Biochemist: The target is a bacterial enzyme, 6-carboxy-5,6,7,8-tetrahydropterin synthase. The site is a mostly helical surface, and the binder is a 117-residue nanobody.

The target sequence is: MYEITTEVQFSAAHRLKNYSGPCENLHGHNWLVKATVRCSNLDISGIGIDFKVLKKHLREIVSNFDHKDLNAVLDPYNLNPSSENIAHFIFDCLKENLSGWDGTVARVEVFETPGNSAAYYE

The starting nanobody is: QLQLVESGGGLVQAGGSMRLSCAASGSIRFYAMGWHRQAPGKQRELVAAIFFVNTEYDDSVKGRFTISRDNTKNTVYLQMNSLKVEDTAVYYCARRRLLSPSGDDYWGQGTQVTVSS

Folding the sequences together gives this model.
Amino acid sequence: MYEITTEVQFSAAHRLKNYSGPCENLHGHNWLVKATVRCSNLDISGIGIDFKVLKKHLREIVSNFDHKDLNAVLDPYNLNPSSENIAHFIFDCLKENLSGWDGTVARVEVFETPGNSAAYYE
Amino acid sequence: QLQLVESGGGLVQAGGSMRLSCAASGSIRFYAMGWHRQAPGKQRELVAAIFFVNTEYDDSVKGRFTISRDNTKNTVYLQMNSLKVEDTAVYYCARRRLLSPSGDDYWGQGTQVTVSS
Repeated sequence: MYEITTEVQFSAAHRLKNYSGPCENLHGHNWLVKATVRCSNLDISGIGIDFKVLKKHLREIVSNFDHKDLNAVLDPYNLNPSSENIAHFIFDCLKENLSGWDGTVARVEVFETPGNSAAYYE
Repeated sequence: QLQLVESGGGLVQAGGSMRLSCAASGSIRFYAMGWHRQAPGKQRELVAAIFFVNTEYDDSVKGRFTISRDNTKNTVYLQMNSLKVEDTAVYYCARRRLLSPSGDDYWGQGTQVTVSS
């Protein structure tokens, strides 16, 4: 088994609904997203998936968040924009959009701030 | 198998407005959706696409057409304003692969839009 990881960043604001504390008010972060995929098979060049291809998928997904209010972006999906929900959302979107590639999405990790992350995997 | 059913087409005078709807038989939640059109004797072309909040428009329709979606109804809309005779075409709804310009997974049967001068 091989794991391939790439990362992207975006800047966005959020507030946590139904939360008592400073995070209940709208505030911004520079977010980092790490996506890891897993495969058993390599192509003739010894590649499981091209980093540029994986990063392009991830960047297309997160471009919807960049310079946005995450509450507005995720309200149609009925999701409070916690790091956990954002990680799961990106995981599901990446999984659906990589269907047809013979590997799997292994893990999506979302850093709200340096050193503080939530990850989703199956 | 996903089915896409377009509705709302018909005859409209130039300068008028029309709203197309595309009902999906399954979830469109995580997919890019698009409207394409094919005029007589021409190739099918992308008109508008939507992925979450990001939208993309052909230059010929920017400022006149608006794509939107309602995930709770699995429905995509195309609001067409300031219609021109050259907008006359069969309009197709498609579920598109995220990075594919053609949106080649599933297509509807199309709805005719005819703009008279």

How do they meet?

Structural biologist: All the structures and binding effects here are computed, and only experiments could confirm them. Numbering runs sequentially along each chain, with no antibody scheme. The binder's CDR1 lies against target Y77, F89, D92, C93, E96 and N97. CDR2 shares part of that patch and extends to target E60, I61, S63, N64 and V73, while CDR3 reaches target K56, E60 and N97.

Biochemist: Taking that nanobody as the incumbent, what does L99Q in its CDR3 do?

Structural biologist: The predicted effect is negative. Leucine rests against target K56, and the glutamine mutant has no reliable pose. A polar amide may be a poorer partner for the lysine's hydrocarbon stem.

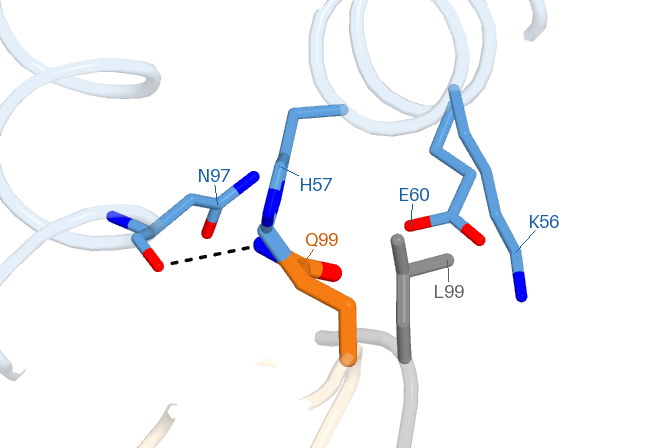
L99Q near target K56, H57, E60 and N97, with the old side chain gray, the new one orange and target residues blue. Only one of the repeated predictions is pictured each time, with dashes for its possible hydrogen bonds; a bond that most other predictions lack is treated as absent in the text.

Biochemist: What about F51W, in CDR2?

Structural biologist: Its predicted effect is strongly negative. Phenylalanine fits against target E60, I61 and C93, whereas the mutant cannot be placed with confidence. The space probably cannot take tryptophan's larger ring system.

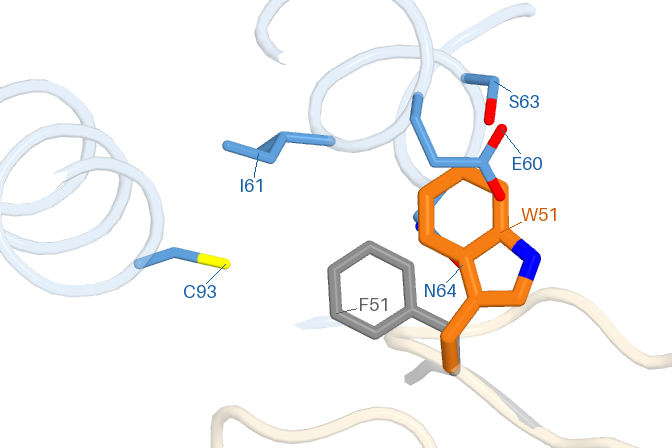
F51W overlaid on the earlier pose, beside target E60, I61 and C93.

Biochemist: And L98F, in CDR3?

Structural biologist: That comes out negative in the prediction. The binder's leucine touches target E60 and N97; with phenylalanine, the arrangement is uncertain. A flat, rigid ring may fit there less well than a branched chain.

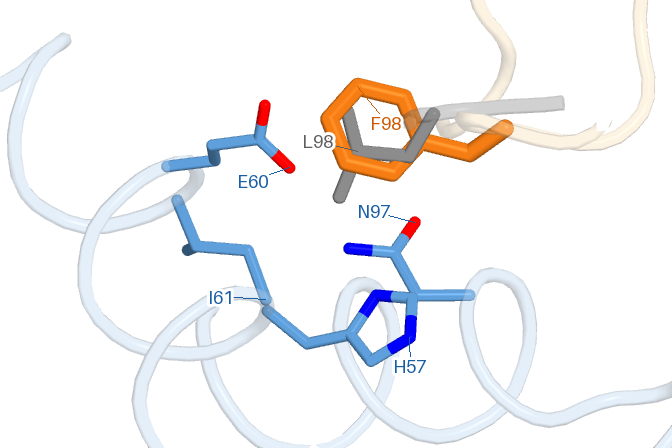
L98F with target H57, E60, I61 and N97.

Biochemist: How does V53S+L98Q fare?

Structural biologist: The pair has a large negative predicted effect. Binder V53 contacts target N64 and V73, binder L98 contacts target E60 and N97, and no dependable pose emerges once both are polar. Lost hydrophobic packing is a plausible cause, but I cannot divide the blame.

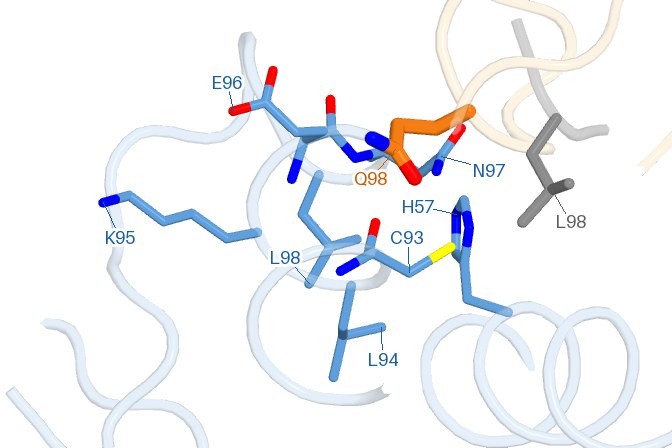
L98Q overlaid on the earlier pose, near target H57, C93, E96 and N97.

Biochemist: What happens with L99W?

Structural biologist: The predicted effect is neutral, so the incumbent stays. Where leucine meets target K56, tryptophan lies against the target's own V53, L98, G100 and W101. It seems to trade one patch for another of similar worth.

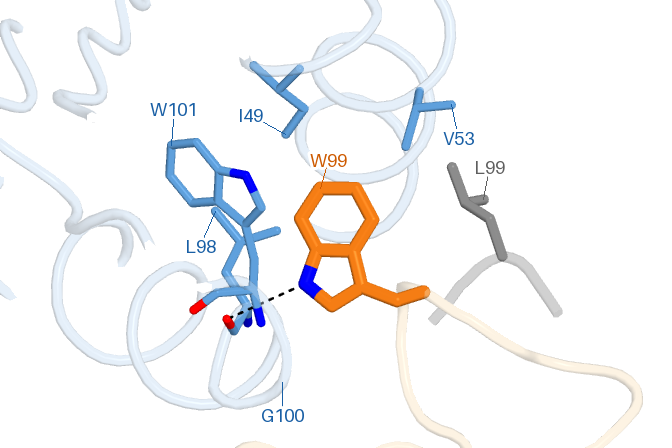
L99W with the old binder overlaid on the new pose, near target V53, L98, G100 and W101.

Biochemist: What does F52L do in CDR2?

Structural biologist: The predicted effect is strongly positive, and this mutant becomes the incumbent. Leucine keeps phenylalanine's contacts with target N64, F89 and C93 but gives up target Y77. Nearby, binder N54 gains a hydrogen bond to target K68. My inference is that a smaller hydrophobic side chain lets the loop settle more comfortably against the helices.

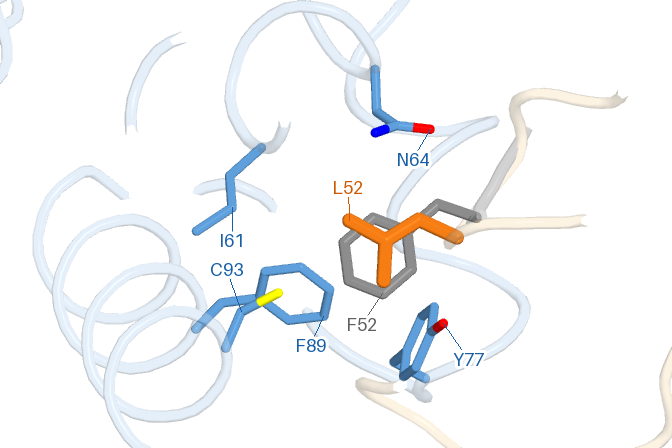
F52L among target I61, N64, Y77, F89 and C93.

Biochemist: And V53Y, next door?

Structural biologist: Here the prediction is sharply negative. Tyrosine keeps the backbone hydrogen bond to target N64 and the contact with V73, adds a hydrogen bond to V73's backbone, and leans on Y77 instead of N64. However, binder F51 loses target C93, and binder N54 loses its bond to target K68. The bulky ring appears to make its contacts at its neighbours' expense.

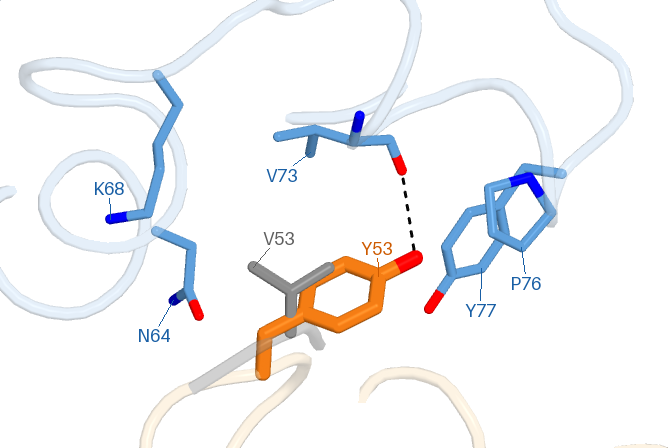
V53Y with target N64, K68, V73 and Y77.

Biochemist: What about A32L, in CDR1?

Structural biologist: It has a positive predicted effect and is carried forward. Neither alanine nor leucine makes a lasting contact with the target, so the contacts do not explain the gain. Leucine might support the binder's own loops.

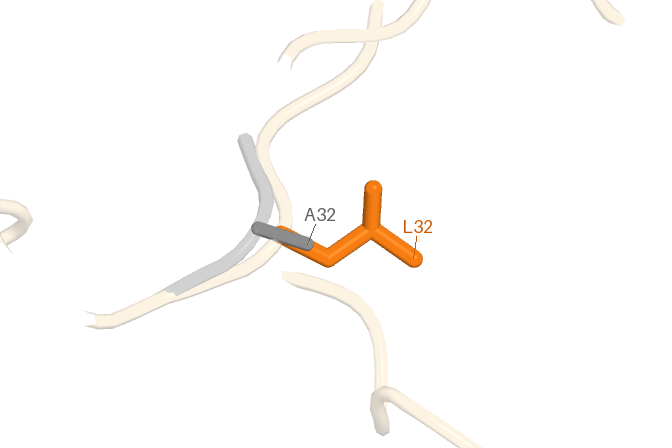
A32L, with no target residue close enough to be drawn.

Biochemist: How does L99F+D105E compare?

Structural biologist: The predicted effect is positive, and both mutations join the incumbent. Binder L99 by now touches target K56, H57 and E60, as does phenylalanine, while neither acid at binder position 105 steadily engages the target. Binder R97 gains packing against target N97, and binder L98 a backbone hydrogen bond to it, though binder N54 loses target K68. CDR3 may sit better, but neither mutation can take sole credit.

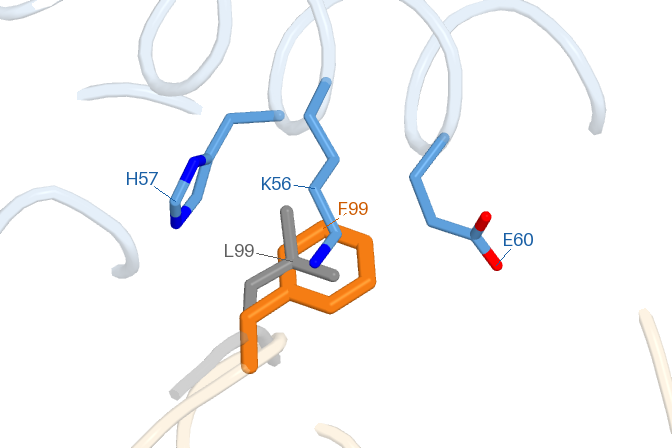
L99F beside target K56, H57 and E60.

Biochemist: What comes of Y31S, in CDR1?

Structural biologist: A strongly negative predicted effect. Tyrosine both hydrogen-bonds to target E96 and lies against it; serine keeps only the bond. Binder R95 gains a salt bridge to target E96 and binder F30 reaches target Y77, but F30's backbone bond and binder R97's packing with target N97 disappear, as does binder F51's contact with target C93. The ring probably helps hold the surrounding interface in place.

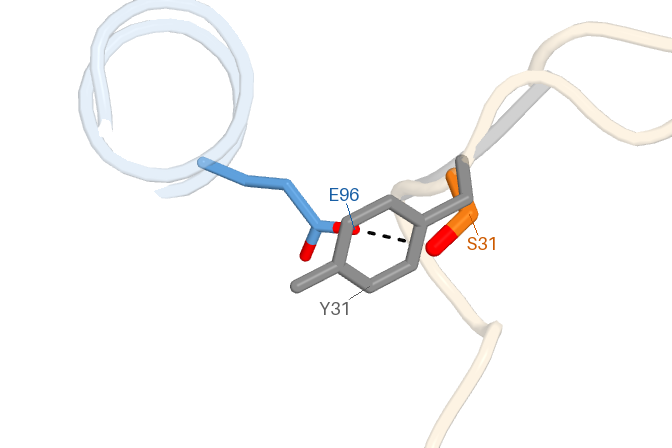
Y31S beside target E96.

Biochemist: And its neighbour, F30M?

Structural biologist: The prediction is essentially unchanged, and the incumbent keeps phenylalanine. Methionine retains contact with target F89, D92 and C93 and the backbone bond to N97, losing only E96. A long, flexible hydrophobic chain apparently can stand in for the ring.

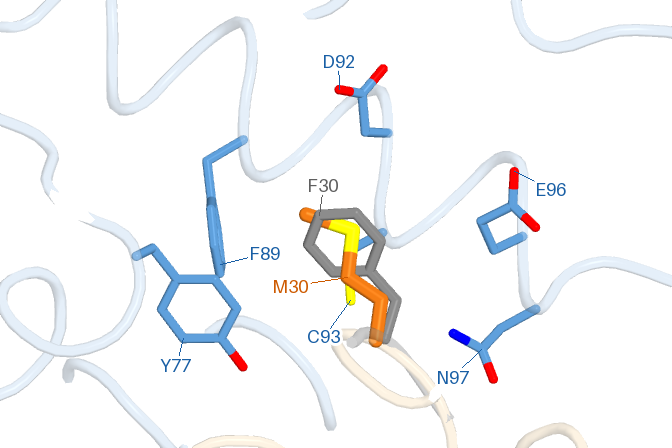
F30M with target F89, D92, C93, E96 and N97.

Biochemist: What does R29K+L98Q do?

Structural biologist: Together their predicted effect is strongly negative. Lysine preserves arginine's contacts with target Y77. Glutamine adds a hydrogen bond to target E60 and keeps the backbone bond to N97, but no longer packs against N97. Binder Y31 also loses its packing with target E96, while binder N54 regains target K68. I suspect the loss of leucine's nonpolar surface, although that mutation is not isolated.

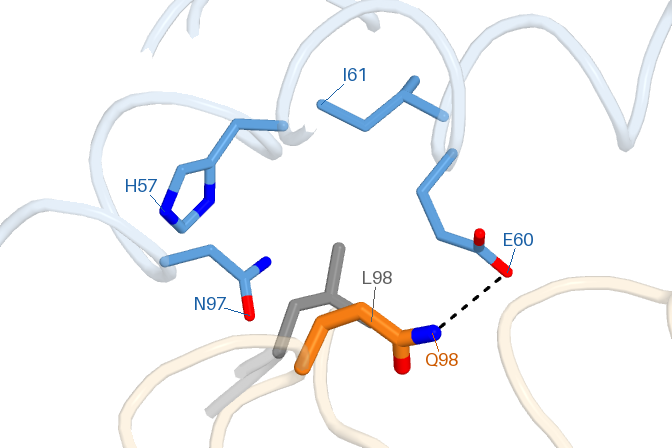
L98Q with target H57, E60, I61 and N97.

Biochemist: Back in CDR2, what about F51V?

Structural biologist: The prediction is heavily negative. The ring spans target E60, I61 and C93, and valine yields no trustworthy pose. Since tryptophan also fares badly, this spot seems to need phenylalanine's size and shape as well as its hydrophobicity.

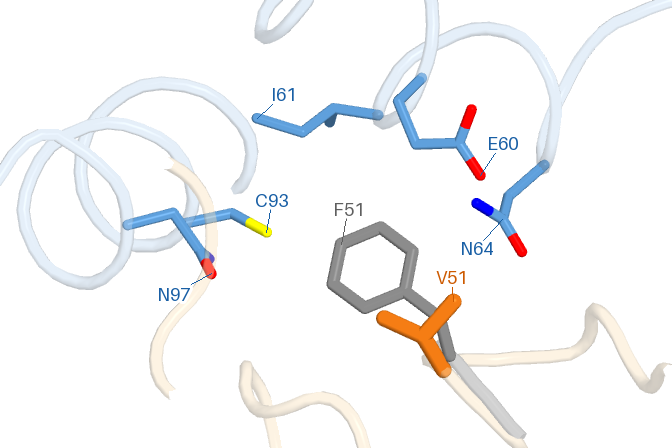
F51V overlaid on the earlier pose, near target E60, I61 and C93.

Biochemist: How does R29I fare in CDR1?

Structural biologist: Its predicted effect is neutral, so arginine stays. Isoleucine still rests against target Y77, though the backbone hydrogen bond goes. Neither that bond nor the positive charge looks essential.

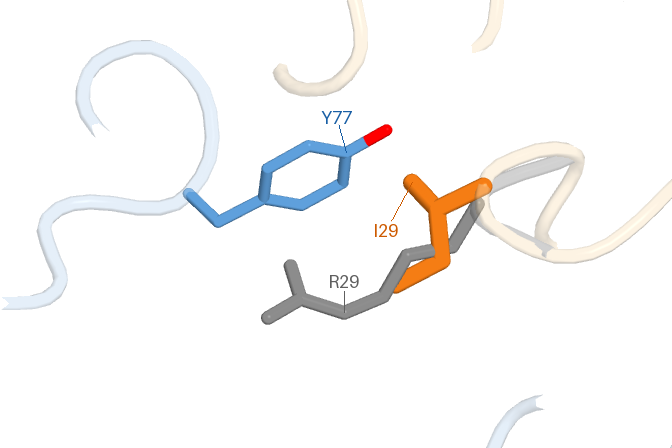
R29I beside target Y77.

Biochemist: And L52W?

Structural biologist: That has a large negative predicted effect. Leucine nestles against target N64, F89 and C93, while the tryptophan mutant has no well-defined placement. With leucine also outranking phenylalanine, limited room is the likely explanation.

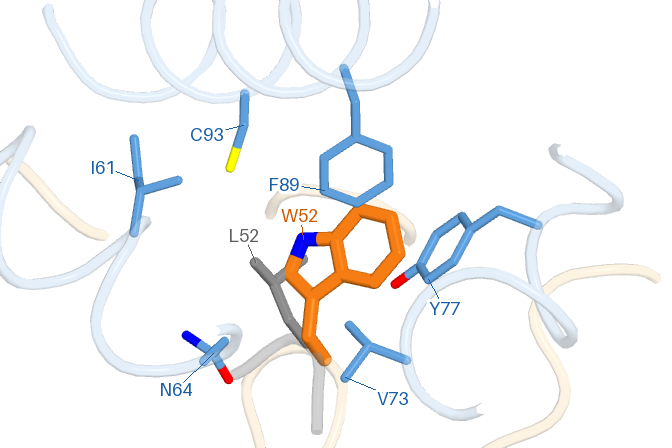
L52W overlaid on the earlier pose, among target N64, Y77, F89 and C93.

Biochemist: What happens with R97P+L98P in CDR3?

Structural biologist: The predicted effect is strongly negative. Binder R97 hydrogen-bonds to the backbone of target E96, and binder L98 bonds through its own backbone to target N97. The mutant's pose is unresolved. Proline restricts the backbone and lacks an amide hydrogen, so the pair could distort the loop as well as remove useful side chains.

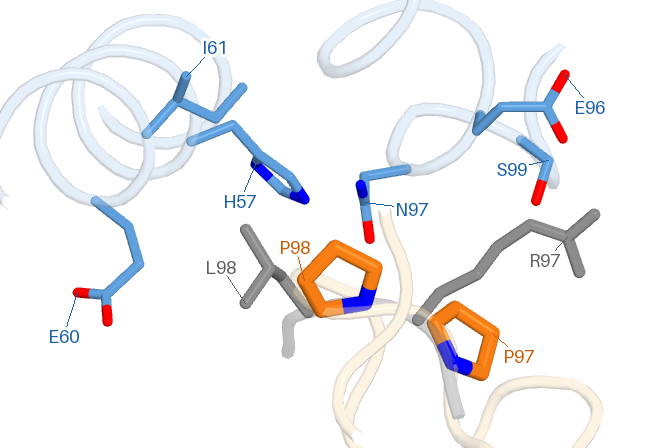
R97P+L98P overlaid on the earlier pose, near target E60, E96 and N97.

Biochemist: What about N54H+F99D?

Structural biologist: This pair is predicted to be very negative. Binder N54 hydrogen-bonds to target S63 and N64, and binder F99 lies across target K56, H57 and E60; the mutant gives no reliable arrangement to compare. Aspartate might be repelled by target E60, and histidine might spoil the hydrogen bonding, but their effects cannot be separated.

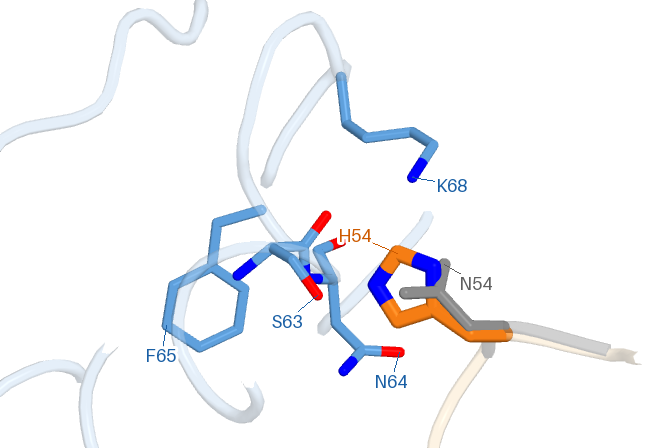
N54H overlaid on the earlier pose, beside target S63, N64 and K68.

Biochemist: What does F30G do?

Structural biologist: Its predicted effect is strongly negative. Phenylalanine covers target F89, D92, C93 and E96, and with glycine the binder cannot be confidently positioned. Given that methionine is tolerated, hydrophobic bulk is probably what matters, though glycine may also loosen the loop.

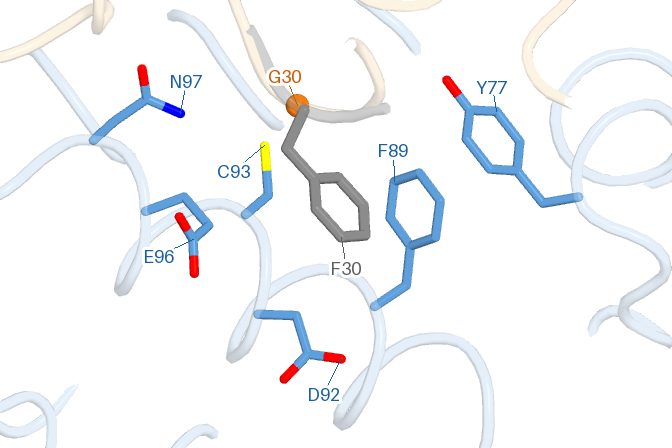
F30G overlaid on the earlier pose, with target F89, D92, C93 and E96.

Biochemist: And R97G?

Structural biologist: The prediction is again strongly negative. Arginine bonds to target E96's backbone and leans on target N97, whereas the glutamine-free substitution to glycine leaves no dependable pose. Lost contacts, a floppier CDR3 or both could account for it.

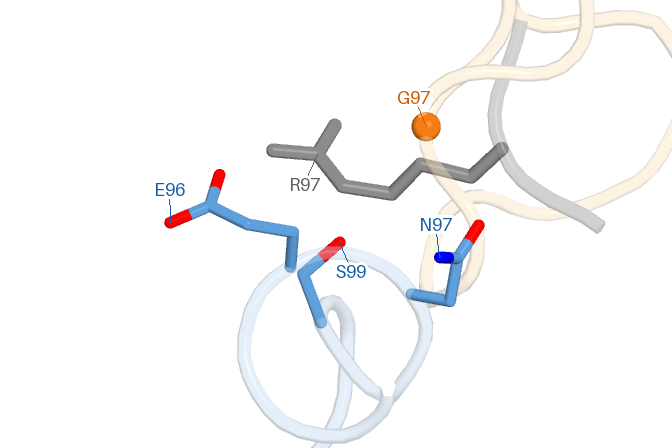
R97G overlaid on the earlier pose, near target E96, N97 and S99.

Biochemist: Which design comes out best overall?

Structural biologist: The incumbent carrying A32L+F52L+L99F+D105E. Its predicted effect relative to the start is strongly positive, and its interface is modelled with confidence.

Its sequence is: QLQLVESGGGLVQAGGSMRLSCAASGSIRFYLMGWHRQAPGKQRELVAAIFLVNTEYDDSVKGRFTISRDNTKNTVYLQMNSLKVEDTAVYYCARRRLFSPSGDEYWGQGTQVTVSS

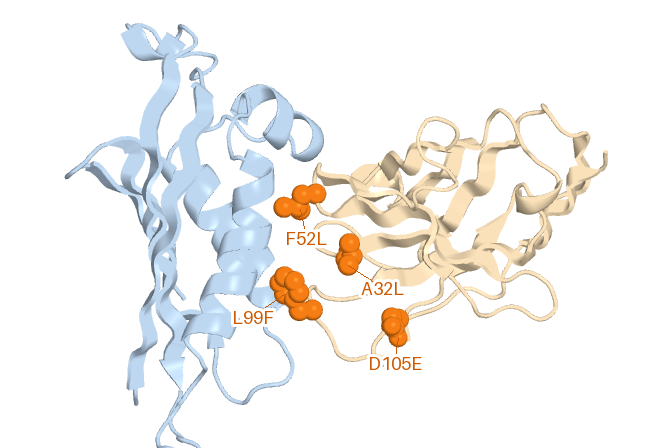
The whole final complex, with the target pale blue, the binder pale orange and the side chains that differ from the start as orange spheres.

Biochemist: So what does this target want from a binder?

Structural biologist: The predictions favor well-fitted hydrophobic side chains around target I61, F89 and C93: phenylalanine or methionine at binder position 30, phenylalanine at 51 and leucine at 52, with a compact valine at 53. Around that core, they favor keeping binder Y31 against target E96, and binder R97 and L98 against target N97. Binder N54 and framework N71 supply hydrogen bonds, though neither is varied alone.

Binder position 29 is more forgiving, accepting isoleucine as well as arginine. Position 99 accommodates sizeable hydrophobic residues, with phenylalanine favored in company with E105, and leucine is preferred at 32 despite making no steady target contact. The predictions argue against oversized rings at binder positions 51 to 53, phenylalanine at 98, and small replacements at 30, 31, 51 or 97. Polar residues at 98 or 99 and prolines at 97 and 98 also look best avoided, although most of that evidence comes from paired mutations.